The starting design was a nanobody that sat against strands and loops of a LecA/PA-IL family lectin from the Brucella/Ochrobactrum group. All structures and binding effects described here were computed, not measured.

Target: MDEQNSWTGLVPANKERGQTTGLQLRKGDFISVVASGYIRYGTKSRQISDPLSTIPSEIGDDPYYPIATARLTALIGNDGIRYPIGTGVLNWSVPTDGELRFLFRDSPGDYGDNHGAFEVTVQVQRRMIVTIIG

Starting nanobody: QLQLVESGGGLVQAGGSLRLSCTASGSVQEMGWFRQGPGKEREFVALIDVVFGRTYYVDSVKGRFTISRDNAKNTLYLQMNSLKSEDTAVYYCAAVRMTADEDETYWGKGTRVTVSS

In silico complex, binder last:
Amino acid sequence: MDEQNSWTGLVPANKERGQTTGLQLRKGDFISVVASGYIRYGTKSRQISDPLSTIPSEIGDDPYYPIATARLTALIGNDGIRYPIGTGVLNWSVPTDGELRFLFRDSPGDYGDNHGAFEVTVQVQRRMIVTIIG
Amino acid sequence: QLQLVESGGGLVQAGGSLRLSCTASGSVQEMGWFRQGPGKEREFVALIDVVFGRTYYVDSVKGRFTISRDNAKNTLYLQMNSLKSEDTAVYYCAAVRMTADEDETYWGKGTRVTVSS
């Protein structure tokens, strides 16, 4: 069975459970990700974000949420940890097994007003399995 | 429960330097420094993405402050150079554990920095 080694698709801002890619990763694979585009997470002119979200979204909107929101993040399998991908990563060593998903960072239940999508491209370099060669 | 323990605050003359430290008791994806000056709201100072190493600073500290991390010791640093009286504040370490469902933000108790003229 041929393994899929790349994915290009849209990560909609309004998908609370995230966008699946079908890429089945194993610990020790490497991925490279490029992400672009803009999403709107509210109706005000400053409630627009790029995947990195390095400009503070509405200052004072939540003083106890001080680290950039509206960021592109990744999930791998069911380990329960999100990785802050942003505009991309190069040759990142995959830390756990599972399917790669992408999730726009928002509070639970707040996804309904979000508009737009990020365009995301992933390339996977699979780890070498020595026993297959021998 | 994740714990953040800060140290390194103190009294320093303007133009001087000080290094703050913060040790986290568990795994986190982002760590940063915030500060609250007298009569002011808490404000962002600097952030490091623990996973990928990207750093961010508020404009007023760029070129003077450096955030860094020792991954082996799970310790965050803030090197503060060319200190000014407006840098006087309680400095708080913050960390975020990013789970599938939500971000969990943790705060230290703060360490006081006083810059005398």
């Amino acid at each position: 069975m041929d393994e899929q080694n790349s994915w290009t698709g849209l990560v909609p801002a309004n998908k609370e459970r995230g966008q699946t890619t079908g890429l089945q990763l194993r610990k020790g694979d490497f991925i490279s990700v490029v992400a672009s585009g803009y999403i709107r997470y509210g109706t005000k002119s400053r409630q627009i974000s790029d995947p990195l979200s390095t400009i503070p979204s509405e200052i004072g909107d939540d003083p106890y949420y001080p680290i950039a929101t509206a960021r592109l993040t990744a999930l791998i399998g069911n380990d329960g940890i999100r990785y802050p991908i942003g505009t991309g990563v190069l040759n990142w060593s995959v830390p756990t097994d599972g399917e790669l998903r992408f999730l726009f960072r928002d509070s639970p239940g707040d996804y309904g007003d979000n508009h737009g999508a990020f365009e995301v491209t992933v390339q996977v370099q699979r780890r070498m399995i020595v026993t297959i060669i021998g | 429960q994740l714990q953040l323990v800060e140290s390194g605050g103190g009294l320093v003359q303007a133009g001087g330097s000080l290094r703050l430290s913060c040790t986290a008791s568990g795994s986190v994806q982002e760590m940063g420094w915030f500060r609250q000056g007298p009569g002011k709201e808490r404000e962002f100072v600097a952030l490091i993405d623990v996973v990928f190493g990207r750093t961010y600073y508020v404009d007023s500290v760029k070129g003077r402050f450096t955030i860094s991390r020792d991954n082996a010791k799970n310790t965050l640093y803030l090197q503060m150079n060319s200190l000014k009286s407006e840098d006087t504040a309680v400095y708080y370490c913050a960390a975020v554990r990013m789970t599938a469902d939500e971000d969990e933000t943790y705060w230290g108790k703060g360490t006081r920095v006083t810059v005398s003229s």

Numbering runs sequentially along each chain, without an antibody scheme. The binder's V51 and F52 covered a hydrophobic patch around target P84, while its R54, M98 and A100 hydrogen-bonded to target backbone. Binder E30 and D103 paired with target arginines. Each round made replacements in the running best, initially this nanobody.

Round 1 tried V50T, at a valine with no lasting target contact. Predicted binding was essentially unchanged. The similarly sized threonine also found no partner, and valine was kept.

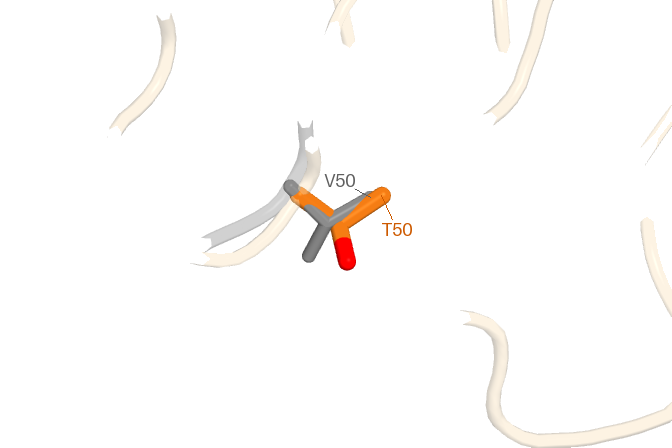
V50T, with the old side chain gray and the new orange; target residues, blue in other close-ups, are too distant to appear. Throughout, dashed lines are the polar contacts of just the one model drawn; the text goes by what most predictions agree on, which may be fewer bonds.

In round 2, R54N replaced an arginine that hydrogen-bonded to the backbone of target P84, I85 and G88. Predicted affinity decreased sharply, and no reliable pose emerged. Asparagine was probably too short to span those backbone groups.

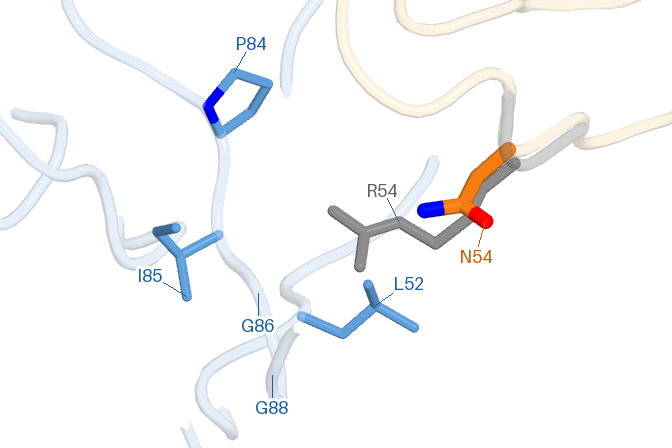
R54N near target P84, I85 and G88.

Round 3 combined V51L/D103E/T105A. On the target, the valine had touched P84, the aspartate had paired with R82 and R105, and the threonine had grazed Y65 and P66. The variant ranked worse. Leucine moved to target Y83, glutamate kept the salt bridges, and alanine lost contact. The longer side chains may have fitted less well, but no replacement was isolated.

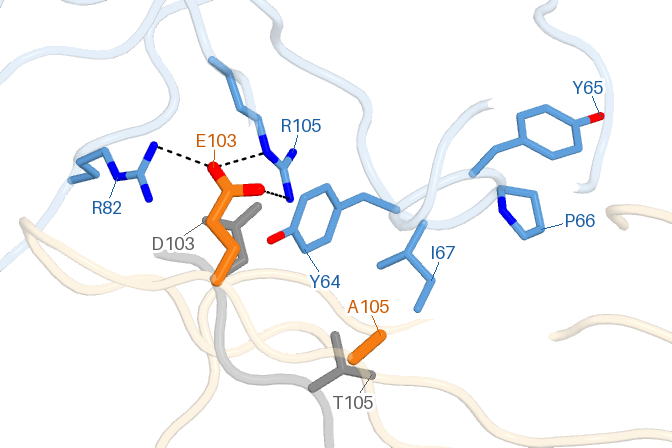
D103E and T105A with target Y65, P66, R82 and R105.

Round 4, Q29M/E30N/T105S, changed that same threonine, a glutamine resting on target I81, and a glutamate that touched target I67 and paired with R71 and R105. Predicted binding was much weaker, with no dependable placement. Losing the acid beside those arginines may have contributed.

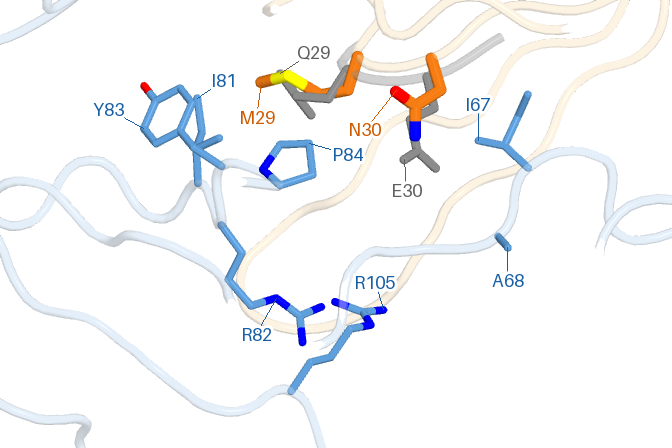
E30N and Q29M near target I67, I81 and R105.

Round 5 brought E30D/F52L/E102A, altering that glutamate, a phenylalanine lying against target P84, I85, V89 and W92, and a glutamate brushing target R82. The set was predicted to diminish binding. Every side chain became smaller, but an uncertain pose left the cause unresolved.

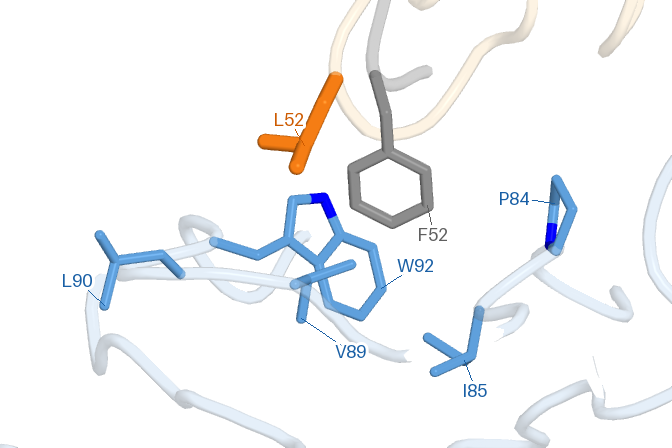
F52L beside target P84, I85, V89 and W92.

Round 6 changed the phenylalanine on that patch alone, as F52E. It ranked about level and was not kept. The nanobody shifted, with E52 touching target V89 and hydrogen-bonding to the backbone of target L90, while binder E30 gained hydrogen bonds to target T69. These polar contacts may have offset the lost aromatic packing.

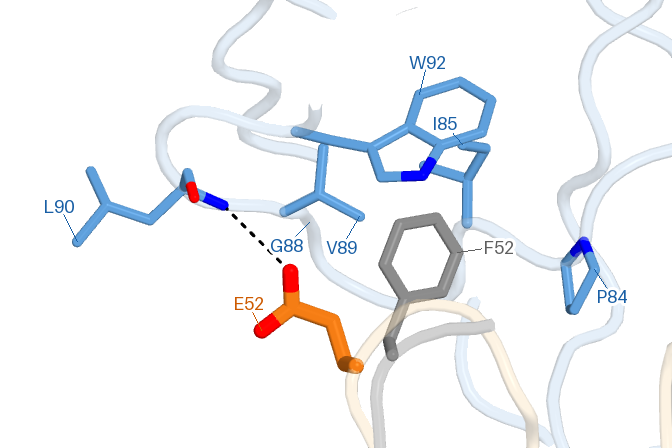
F52E with target P84, V89, L90 and W92.

In round 7, E30P/Y56A/D101G replaced the arginine-paired glutamate, a tyrosine skimming target L52 and R71, and an aspartate just reaching target P108. Predicted affinity fell steeply, and the complex could not be modelled with confidence. Proline restricts a backbone and glycine loosens it, so loop shape may have suffered along with the contacts.

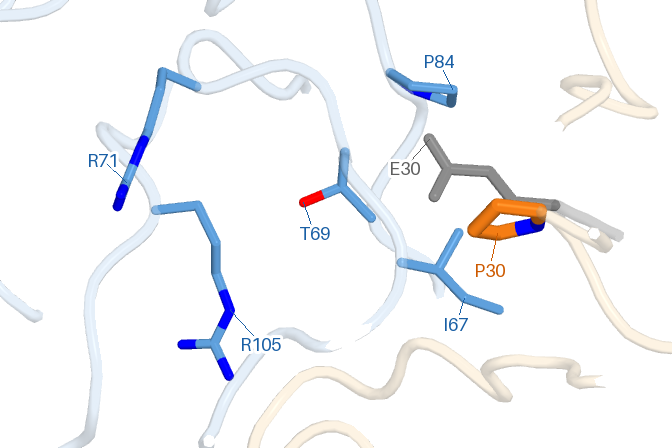
E30P near target I67, R71 and R105.

Round 8 made A100D, at an alanine that lay against target G80 and bonded to it backbone to backbone. Predicted affinity increased, making this the running best. D100 formed a backbone hydrogen bond with target R82, and binder E30 and M98 gained packing against target T69 and T73, respectively, although the contact with target I81 and the salt bridge to R71 were lost. An acid may have suited the nearby positive charge.

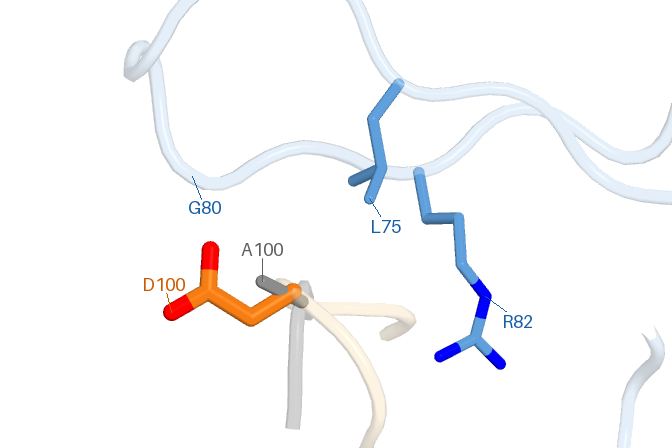
A100D beside target L75, G80 and R82.

Round 9 tested E30T, where glutamate now hydrogen-bonded to target T69 and paired with R105. Predicted binding was weaker. Threonine touched only target I67, apparently lacking the reach to keep the earlier partners.

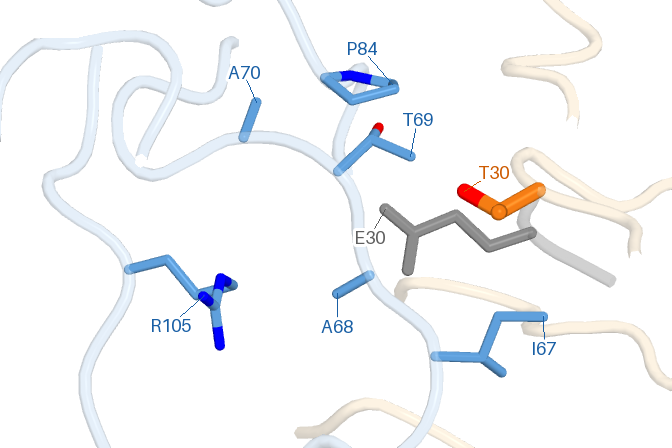
E30T with target I67, T69 and R105.

Round 10, E30D/F52R/D103R, changed that glutamate, the phenylalanine on the hydrophobic patch, and the aspartate paired with target R82 and R105. It ranked far worse and gave no trustworthy pose. Repulsion between R103 and the target arginines was one plausible cause among the combined changes.

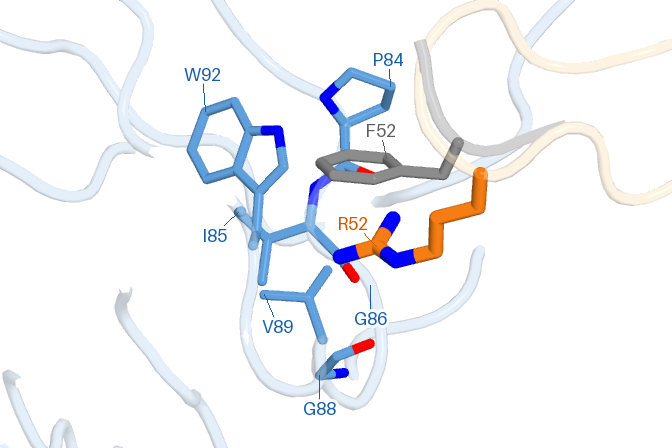
F52R laid onto the earlier design's pose, near target P84, I85, V89 and W92.

In round 11, D100N replaced the aspartate that had a backbone hydrogen bond with target R82. Predicted affinity decreased. Asparagine lay against target L75 and G80, and the packing gained in round 8 disappeared. Since the two side chains are similar in shape, charge probably mattered in this setting.

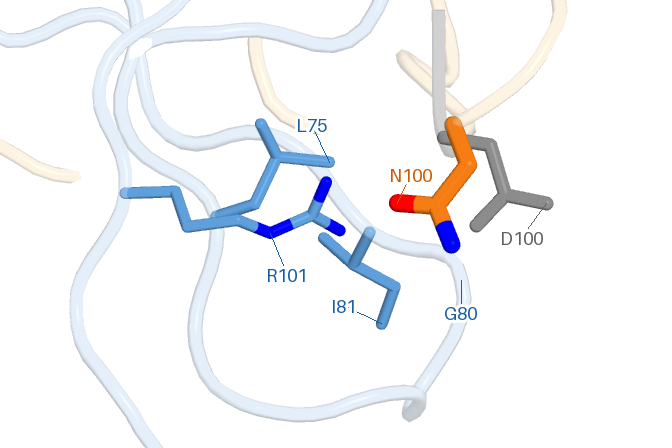
D100N near target L75, G80 and I81.

Round 12 introduced M98Y. The methionine had nestled among target T73, R82, P84 and R105, its backbone bonded to that of R82. The replacement was predicted to diminish binding greatly. No convincing pose remained, suggesting that a rigid ring could not fit where the flexible chain had.

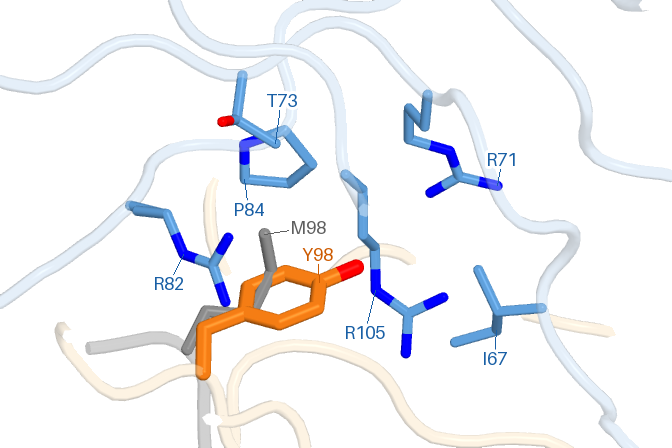
M98Y among target T73, R82, P84 and R105.

Round 13 tried A95M, at an alanine in faint contact with target I67. Predicted binding was far weaker, and the placement became uncertain. So slight a contact did not explain this, though methionine may have crowded the base of the binder's own loop.

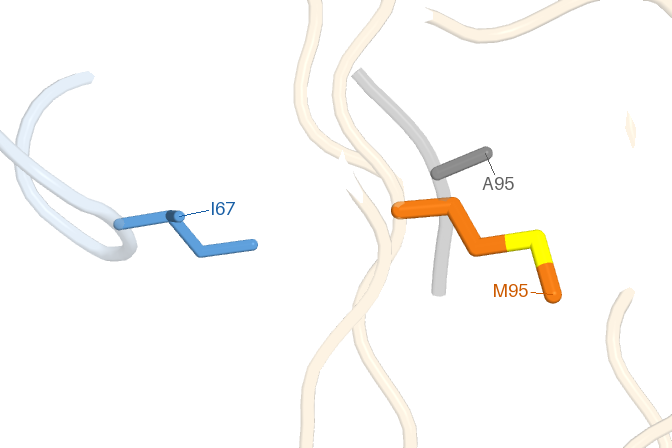
A95M beside target I67.

Round 14 made E30Y, replacing the glutamate that engaged target T69 and R105. This was predicted to boost binding, and it joined A100D in the running best. Tyrosine lay against target T69 and P84 and hydrogen-bonded to the backbone of A70, while binder Q29 gained a hydrogen bond to the backbone of target R82. A broad ring with a polar tip apparently more than repaid the lost salt bridge.

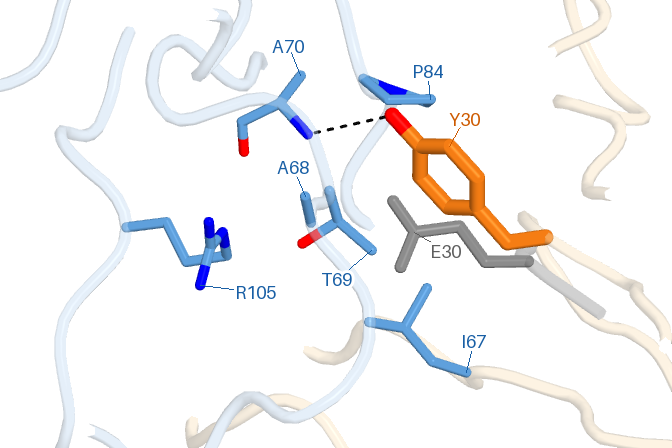
E30Y with target T69, A70, P84 and R105.

In round 15, D103L replaced the aspartate salt-bridged to target R82 and R105. Predicted affinity decreased markedly. Leucine touched target Y65 and R105, but nonpolar packing seemed a poor substitute for charge pairing.

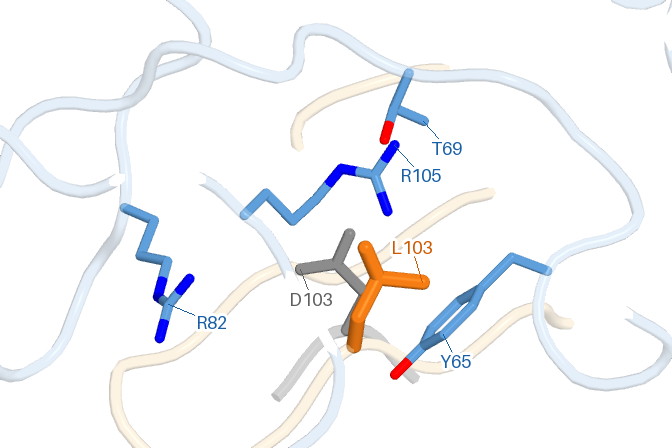
D103L near target Y65, R82 and R105.

Round 16 exchanged the same arginine-paired aspartate through D103F. This also ranked far worse. The ring rested against target R105 without the salt bridges, supporting the inference that this site favored an acid.

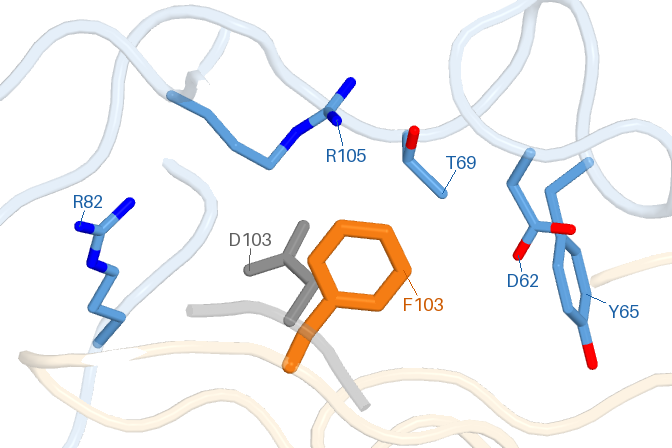
D103F beside target Y65, R82 and R105.

Round 17 tested D100L, at an aspartate that by now lay against target G80, bonded backbone to backbone. Predicted binding held about steady, and aspartate stayed. Leucine kept the backbone bond and touched target L75, suggesting that charge here mattered less with binder Y30 present.

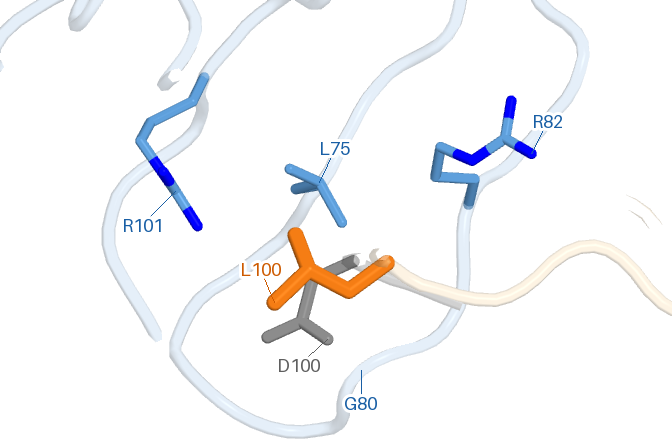
D100L with target L75, G80 and R82.

Round 18 combined V28N/D100A/E102D. The valine had no regular partner, the aspartate lay against target G80, and the glutamate grazed target R82. Predicted binding was stronger, and the set was kept. N28 remained out of steady contact, A100 preserved the interactions with target G80, and D102 made a backbone hydrogen bond with target R82 and touched P108. The new contacts pointed toward D102, but its contribution was not isolated.

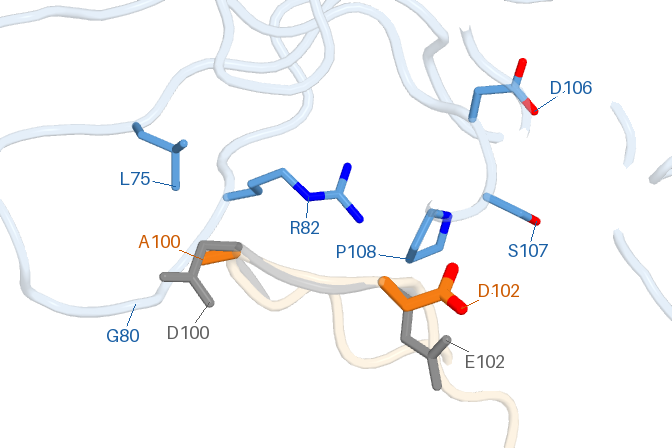
D100A and E102D near target G80, R82 and P108.

That variant was the best overall. It differed from the start by V28N/E30Y/E102D, ranked far better, and had a confidently predicted interface.

Final nanobody: QLQLVESGGGLVQAGGSLRLSCTASGSNQYMGWFRQGPGKEREFVALIDVVFGRTYYVDSVKGRFTISRDNAKNTLYLQMNSLKSEDTAVYYCAAVRMTADDDETYWGKGTRVTVSS

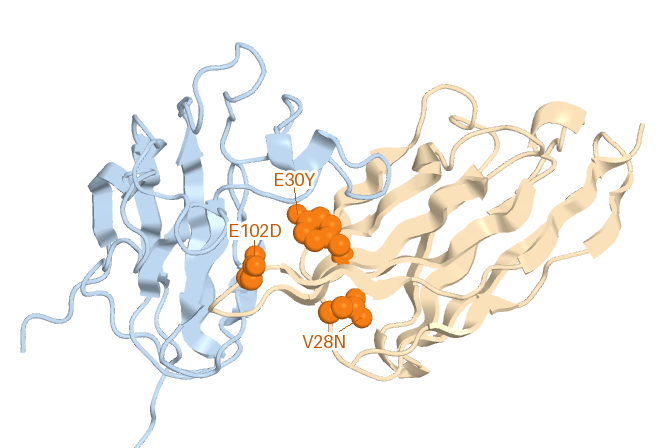
The whole final complex, with the target pale blue, the binder pale orange and side chains that differ from the start as orange spheres.

Against this lectin, the predictions favored packing around target P84, hydrogen bonds to exposed backbone, and an acid at binder position 103 facing target R82 and R105. On the binder, they preferred tyrosine at 30, a long hydrogen-bond donor such as arginine at 54, flexible methionine at 98 and small alanine at 95. V51 and F52 covered the hydrophobic patch, although glutamate at 52 was tolerated in a shifted pose. The binder's stretch from 98 to 102 followed target G80 and R82 through backbone hydrogen bonds, with aspartate at 102 in the best design and the preference at 100 depending on context. The changes to avoid, as modelled, were shortening 54, putting a ring at 98 or bulk at 95, using a short side chain such as threonine at 30, and removing the negative charge at 103.